# Mutational analysis of a minibinder against a tea thioredoxin

The target was thioredoxin H-type-like isoform X1 from *Camellia sinensis*: MGGSYSDLGLDKSESEADDGSSPITTLKSVKDWDNKVAESKTPQNKNKLIVVDFTASWCIFCKIIAPAVKEYAQKYSNVEFLKIDMTSPQTPFMDVARKYDVRGYPTFIMMKNGESVEKVIGAKDYMCSRINRGESWIPW

The starting design was a 64-residue minibinder: PSEEEEIDELEEELEEVPKNPDALDAIRDRVNEMLDKGPPSPETIKRIMRLRRALFELVIERFA

Structure prediction before any mutation:
Amino acid sequence: MGGSYSDLGLDKSESEADDGSSPITTLKSVKDWDNKVAESKTPQNKNKLIVVDFTASWCIFCKIIAPAVKEYAQKYSNVEFLKIDMTSPQTPFMDVARKYDVRGYPTFIMMKNGESVEKVIGAKDYMCSRINRGESWIPW
Amino acid sequence: PSEEEEIDELEEELEEVPKNPDALDAIRDRVNEMLDKGPPSPETIKRIMRLRRALFELVIERFA
Repeated sequence: MGGSYSDLGLDKSESEADDGSSPITTLKSVKDWDNKVAESKTPQNKNKLIVVDFTASWCIFCKIIAPAVKEYAQKYSNVEFLKIDMTSPQTPFMDVARKYDVRGYPTFIMMKNGESVEKVIGAKDYMCSRINRGESWIPW
Repeated sequence: PSEEEEIDELEEELEEVPKNPDALDAIRDRVNEMLDKGPPSPETIKRIMRLRRALFELVIERFA
């Protein structure tokens, strides 16, 4: 029964072409990030929870949890869901990830009023680090 | 204390979180400690991922 985790990916390998209509906002630039942080500090938004999903498409655990994140984004309409795509090594978001000590994917930062109030780590470095961003996951 | 016994305990404790929200932090810390010991078996990792999904939703509810 080898140490394969392939059943984790196959069971959760649903469509990833659900952008456009999703309540999850994929940030495209650090300027977008700065604007969201500033918006979170306004009197209208200071109590609104923002969930920031640092994710990468080569990470199997990101793929496994993605349907749940989409479900929660629809269920908790009073919560703003942001996605920061770290797939590319040339991502403009490395300094943002470093600020929040993001060491693996997925990592969720819970924010209110421009400040992190909680951090939920979906995987440890050995499970879904940048070093394992190749075509296959090797957990050993 | 085996990985399976610890996961059994965490799953039971998770069911009590609505009655005791402070337990959420302890469950999170114990899951992180298990993962710090190294990669679990494939069966254990599936259970851990289900626990983390449940913890994630409960964290959303706590702060929403």

The binder's third helix lay across a largely hydrophobic target surface, formed by helical residues such as Phe61, Ile65 and Tyr72 and strand residues such as Val51, Phe108 and Met110. Its second helix and the following loop approached target Lys124 and Tyr126. All structures and effects on binding were computed, and none was measured. Each mutant was compared with its parent, the best design up to that point.

## The third helix and its adjoining loops

The Phe56→Trp + Ala64→Pro mutant was predicted to bind far less well than the parent. Binder Phe56 had sat among target Val51, Tyr72, Phe108, Met110 and Val120, while Ala64 only grazed the target. The mutant could not be placed reliably. Tryptophan may have overfilled the pocket, but the two mutations were not separated.

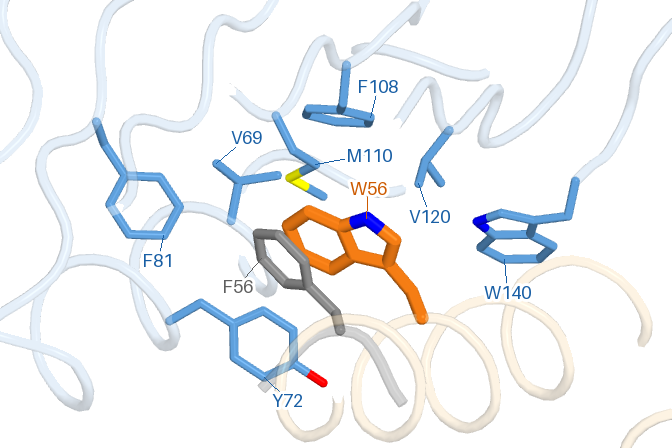
Phe56→Trp near target Tyr72, Phe108 and Met110, with the old side chain gray, the new one orange and target residues blue. Only one of the repeated predictions is pictured each time, with dashes for its possible hydrogen bonds; the text counts only contacts that most of the models share.

Val59→Thr raised predicted affinity and became the parent. Threonine, which replaces a methyl of valine with a hydroxyl, kept the contacts with target Met110, Glu118 and Val120, and binder Leu35 newly reached target Met127. A partly polar residue may suit the neighborhood of a glutamate, although no new hydrogen bond explained the gain.

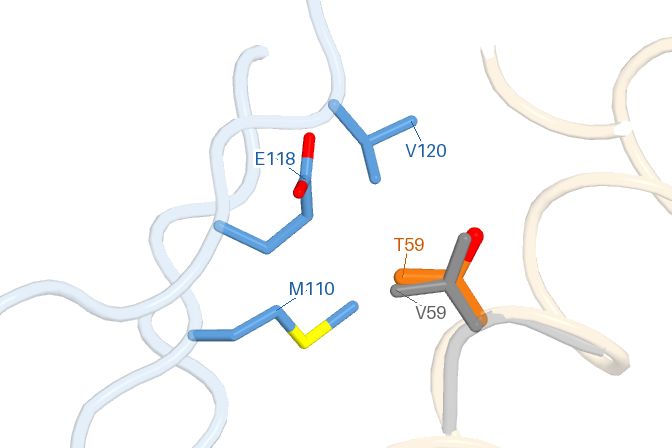
Val59→Thr beside target Met110, Glu118 and Val120.

Under Pro39→Ile + Glu57→Asp, computed affinity went down. Binder Pro39 had rested on target Trp137, and Glu57 had lain against target Tyr72 and Tyr76, hydrogen bonding to the latter and forming a salt bridge with Lys75. No dependable complex emerged. Aspartate may have been too short for these partners, though losing the rigid loop proline could also have mattered.

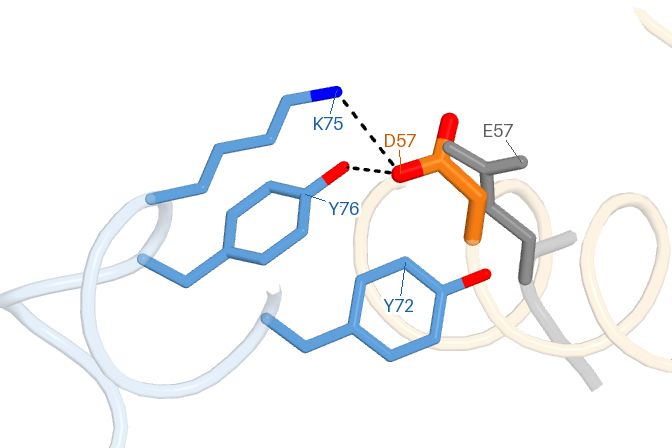
Glu57→Asp beside target Tyr72, Lys75 and Tyr76.

Predicted binding after Arg52→Ser + Phe56→Asp was far worse than the parent's. Binder Arg52 had hydrogen bonded to the backbone of target Ile121, which serine would struggle to reach, and aspartate would bring a charge into the hydrophobic pocket of Phe56. Either could explain why the binder's position became uncertain.

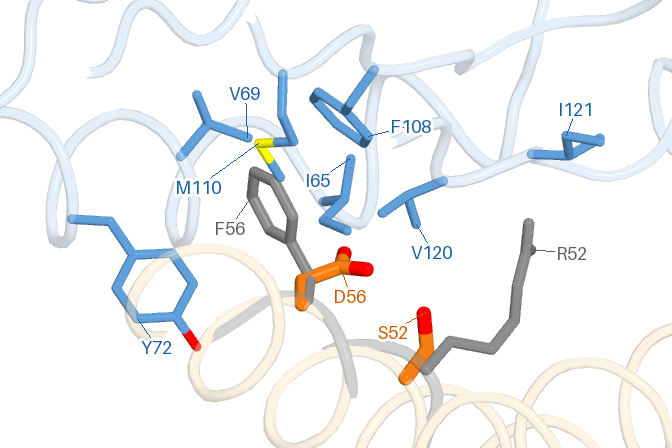
Arg52→Ser + Phe56→Asp laid onto the parent's pose, near target Tyr72, Phe108 and Ile121.

Introducing Pro40→Lys left expected binding about the same. Binder Pro40 had touched target Trp137, whereas lysine found no consistent partner, and binder Leu35 lost its contact with target Met127 and its backbone hydrogen bond to Tyr126. These peripheral interactions apparently contributed little, and the parent was retained.

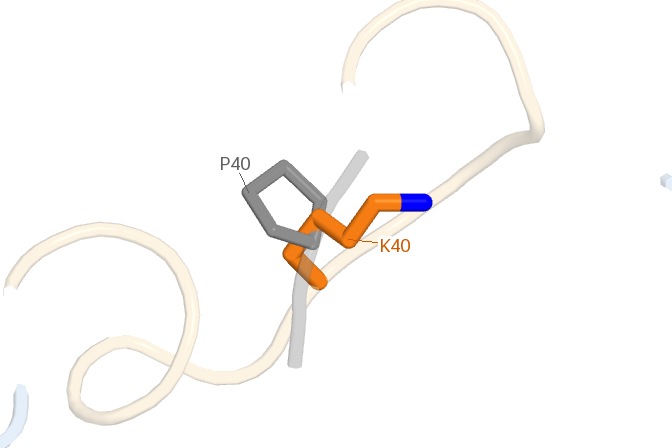
Pro40→Lys, with the old binder laid onto the new pose and no target residue close enough to be drawn.

The Glu57→Pro mutant underperformed the parent in predicted binding. Proline still met target Tyr72 and Tyr76, and binder Pro40 gained a contact with target Tyr126, but the salt bridge to Lys75 and the hydrogen bond to Tyr76 disappeared. Their loss probably contributed, as may proline's tendency to distort a helix.

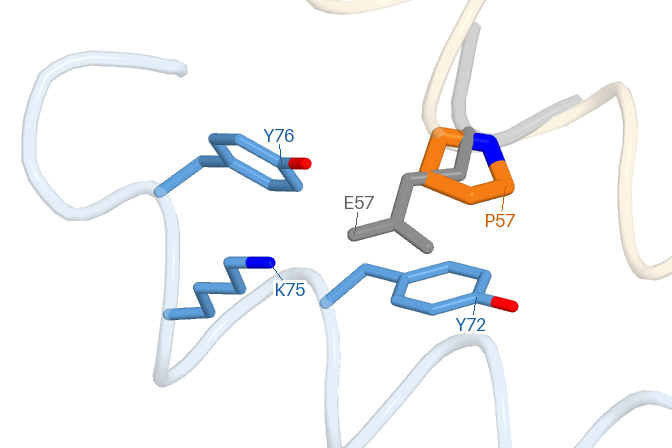
Glu57→Pro beside target Tyr72, Lys75 and Tyr76.

## The second helix and the face of the third

For Leu35→Tyr + Met49→Phe, predicted affinity was essentially flat. Binder residue 35 kept its contact with target Met127 but exchanged the backbone hydrogen bond to Tyr126 for contact with Lys124. Phe49 extended from target Phe61 to Ile64. Both aromatic rings seemed to be accommodated without net benefit, and neither was kept.

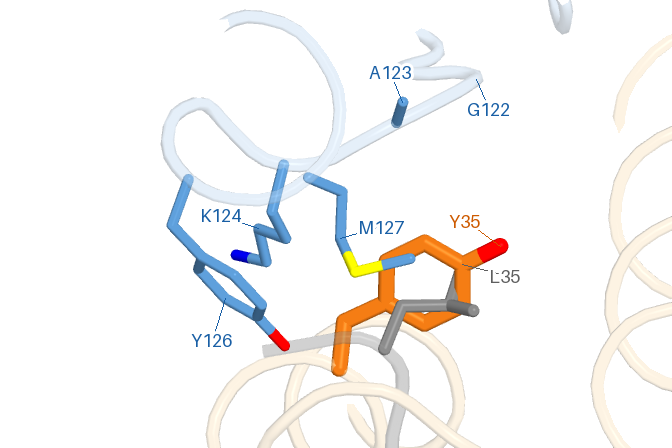
Leu35→Tyr near target Lys124, Tyr126 and Met127.

Under Asn32→Arg + Glu57→Leu, modelled affinity fell. Binder residue 32 only brushed target Ile121 in either form. Leu57 retained target Tyr72 but lost Lys75 and Tyr76, while binder Phe56 gained target Val69. Since leucine favors helices, the result suggested that the polar interactions of Glu57 mattered in themselves, although Arg32 was not tested alone.

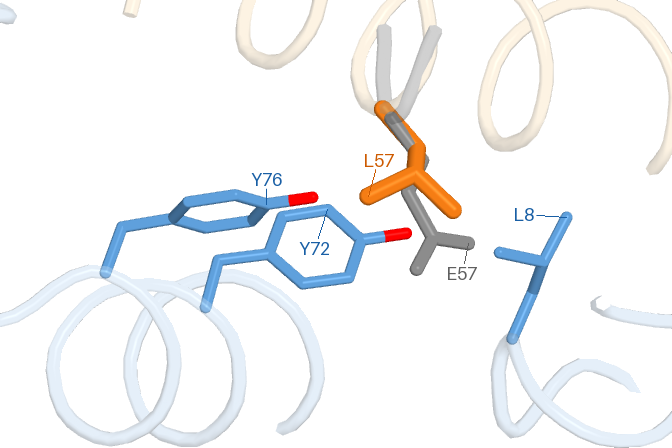
Glu57→Leu near target Tyr72 and Tyr76, with the old binder laid onto the new pose.

Computed binding after Met49→Phe + Phe56→Ile was on par with that of the parent, which was retained. Binder Phe49 again added target Ile64. Ile56 kept target Tyr72 and Phe108 and traded Val51 and Met110 for Ile65 and Val120. Binder Ile60 took up the two relinquished residues, and Arg53 reached target Ile65. This repacking may explain why the ring at position 56 was dispensable.

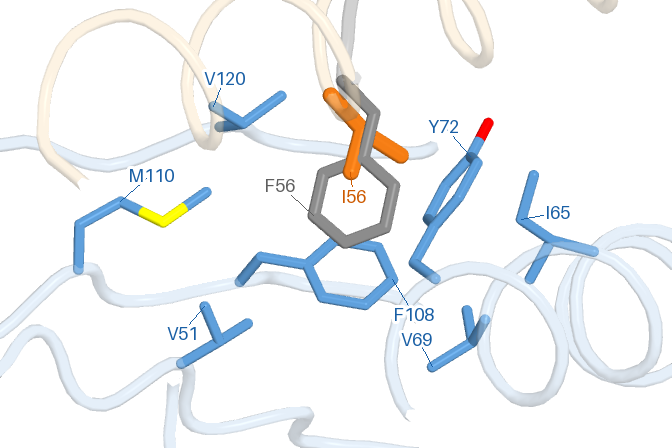
Phe56→Ile among target Ile65, Tyr72, Phe108 and Val120.

## The hydrophobic pocket and its rim

Introducing Phe56→Met + Ile60→His was predicted to weaken binding severely. Binder Ile60 had nestled against target Tyr72, Tyr76 and Phe81, one helical turn from Phe56, and with both replaced no reliable arrangement was found. The polar histidine was a plausible cause, but a contribution from the flexible methionine could not be excluded.

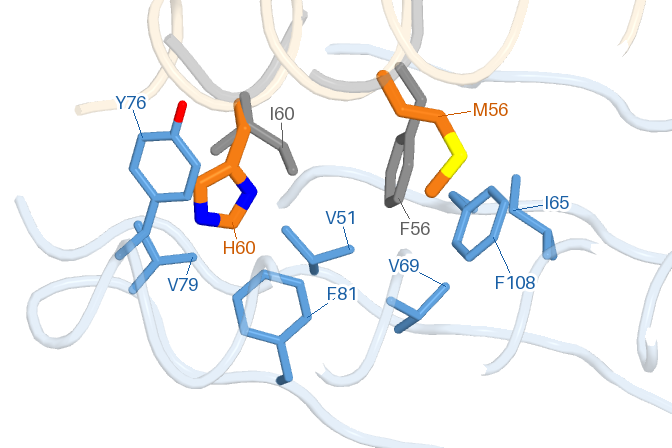
Phe56→Met + Ile60→His laid onto the parent's pose, near target Val51, Tyr76, Phe81 and Phe108.

The Ile60→Glu mutant fell far short of the parent in predicted binding. This mutation alone was enough to leave the complex ill defined. A carboxylate among target Tyr72, Tyr76 and Phe81 would probably shed water with little compensation, while forfeiting the close hydrophobic fit of isoleucine.

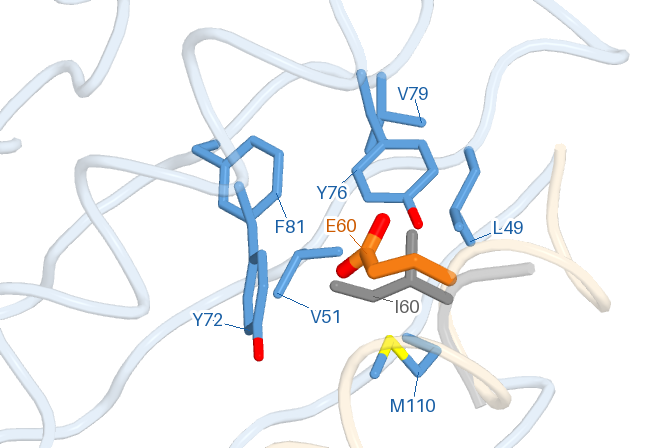
Ile60→Glu laid onto the parent's pose, among target Tyr72, Tyr76 and Phe81.

Arg52→Trp + Thr59→Trp lowered predicted affinity. Binder Trp52 preserved the hydrogen bond to the backbone of target Ile121 and the contact with Gly122, and added Ile65, Phe108 and Val120. Trp59 kept target Met110, Glu118 and Val120. The contacts did not explain the decline, though two bulky indoles may have crowded the interface.

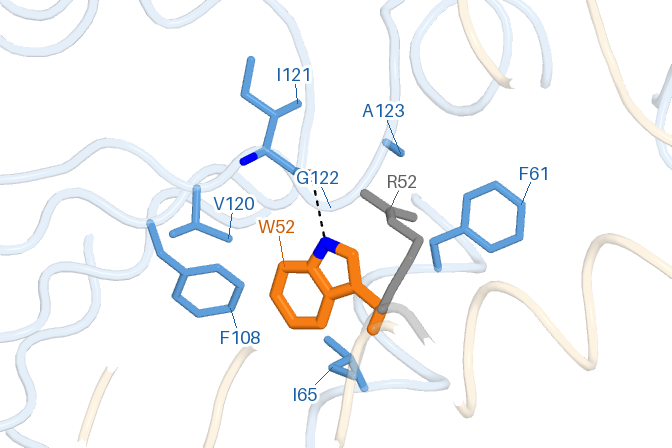
Arg52→Trp near target Ile65, Phe108, Ile121 and Gly122.

Under Arg53→Ala + Phe56→Leu, computed affinity rose, and this mutant became the parent. Binder Arg53 had lain over target Ala68 and Tyr72, whereas alanine met Ile65 and made a backbone hydrogen bond to Tyr72. Leu56 kept target Tyr72 and Phe108 but released Val51 and Met110. Elsewhere, binder Met49 gained target Ile64 and Ile65, Pro40 gained Phe61, and Leu35 lost Met127. The smaller pair may have let the helix settle closer, but neither mutation could be credited separately.

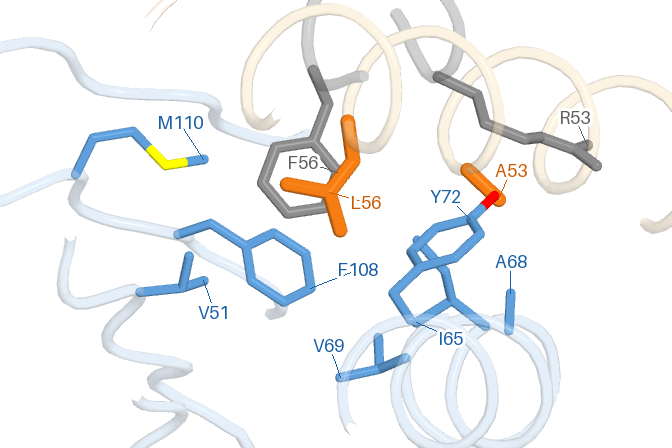
Arg53→Ala + Phe56→Leu near target Ile65, Ala68, Tyr72 and Phe108.

## Contacts along the length of the site

Predicted binding after Leu35→Met + Ile48→Val was better than the parent's, and both mutations were carried forward. Binder Leu35 had only skimmed target Tyr126, while methionine reached Phe61 and Ala123. Residue 48 had no persistent partner before or after. Binder Glu43 gained a hydrogen bond to the backbone of target Gly3, Ile45 met target Ile60 and Ala53 met Tyr72, although Met49 lost Pro106. Methionine's reach offered one explanation, but an indirect effect of Val48 remained possible.

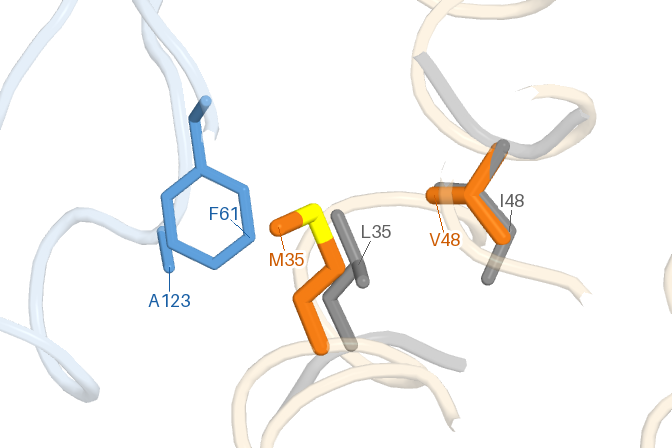
Leu35→Met + Ile48→Val, with target Phe61 and Ala123.

Introducing Pro40→Lys + Glu61→Lys weakened expected binding. Binder Pro40 now touched target Phe61 and made a backbone hydrogen bond to Tyr5, and lysine redirected both interactions to Tyr126. Binder Pro42 and Glu43 also lost their hold on the target's N-terminus. Binder Lys61 still touched target Tyr76, without the glutamate's hydrogen bond. Pro40→Lys had been neutral earlier, but may have cost more in this differently seated loop.

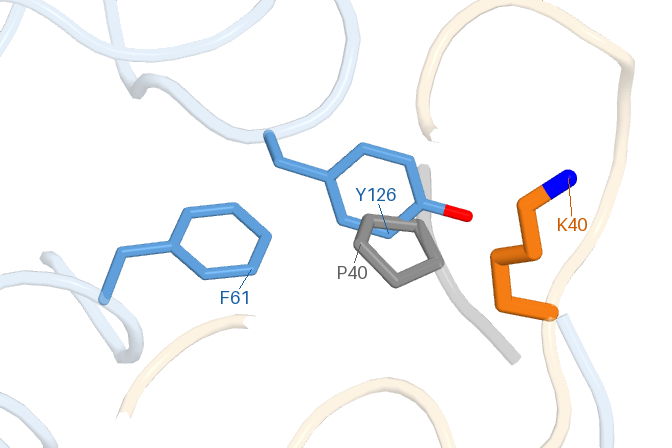
Pro40→Lys near target Phe61 and Tyr126.

The Asp36→Met + Ile60→Tyr mutant was predicted to perform far below the parent. It removed a possible repulsion between binder Asp36 and target Asp125, yet yielded no trustworthy complex. Binder Ile60 was by now enclosed by target Val51, Tyr72, Tyr76, Phe81 and Met110. Tyrosine was probably too large or too polar for this space, though its effect was not isolated.

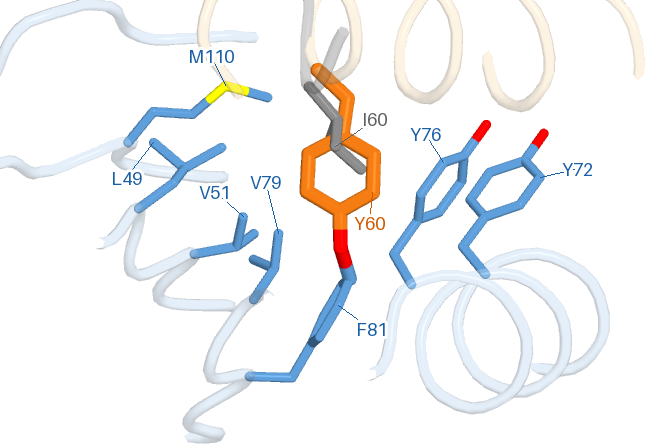
Ile60→Tyr among target Val51, Tyr72, Tyr76, Phe81 and Met110.

For Lys46→Arg + Phe63→Tyr, modelled affinity held steady, and the parent was kept. Binder residue 46 went from touching target Leu8 to hydrogen bonding with its backbone. Tyr63 preserved the contacts with target Leu49, Val117 and Glu118 and the backbone hydrogen bond to Lys112, adding hydrogen bonds to Glu118 and the Val117 backbone. These may simply have replaced bonds to water.

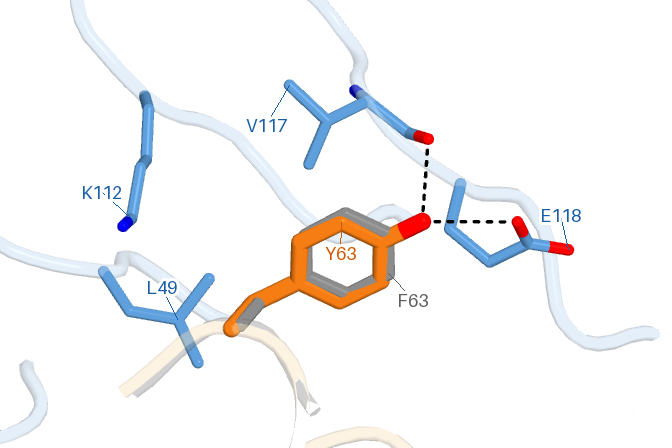
Phe63→Tyr beside target Leu49, Lys112, Val117 and Glu118.

Under Thr59→Tyr + Glu61→Lys, predicted affinity went up, and both mutations were kept. Binder Tyr59 lay against target Glu118 and Val120 but left Met110. Binder Lys61 touched target Tyr76 without a hydrogen bond and approached the like-charged Lys75, while Met35 lost target Ala123. The contacts did not account for the improvement. As Lys61 had also appeared in a weaker mutant, the tyrosine was a plausible but unproven source.

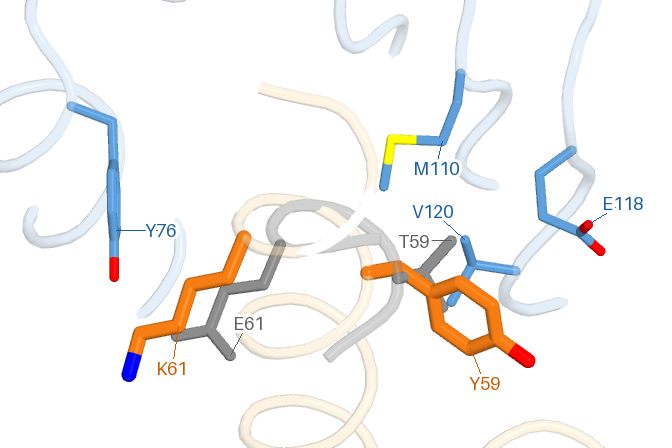
Thr59→Tyr + Glu61→Lys near target Tyr76, Met110, Glu118 and Val120.

## What the target wants from a binder

The best design carried Leu35→Met + Ile48→Val + Arg53→Ala + Phe56→Leu + Val59→Tyr + Glu61→Lys. It had a confidently modelled interface and was predicted to bind far better than the start.

Its sequence was: PSEEEEIDELEEELEEVPKNPDALDAIRDRVNEMMDKGPPSPETIKRVMRLRAALLELYIKRFA

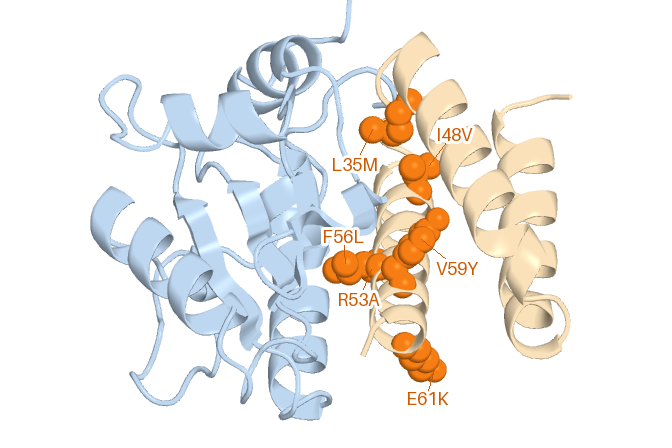
The final complex, with the target pale blue, the binder pale orange and side chains that differ from the start as orange spheres.

The predictions favored an interface carried by the binder's third helix. At its center, they favored isoleucine at position 60, against target Val51, Tyr72, Tyr76, Phe81 and Met110, and a hydrophobic residue at 56, against target Tyr72 and Phe108. Leucine at 56 with alanine at 53 was the preferred combination. Beside them, binder Glu57 was favored over every replacement tried, probably because it reached both target Lys75 and Tyr76.

The margins were more permissive. Binder position 59 did better with threonine than valine, and better again with tyrosine accompanied by Lys61. Methionine or phenylalanine served at 49, and phenylalanine or tyrosine at 63. Binder Met35, Pro40 and Ile45 gathered around target Phe61, while Arg52 bonded to the target's backbone.

The predictions argued most clearly against a charge at binder position 60 and a proline at 57. On the evidence of paired mutations only, they also disfavored histidine or tyrosine at 60, aspartate, methionine or tryptophan at 56, and tryptophans at both 52 and 59. Added bulk or extra hydrogen bonds did not by themselves ensure better predicted binding.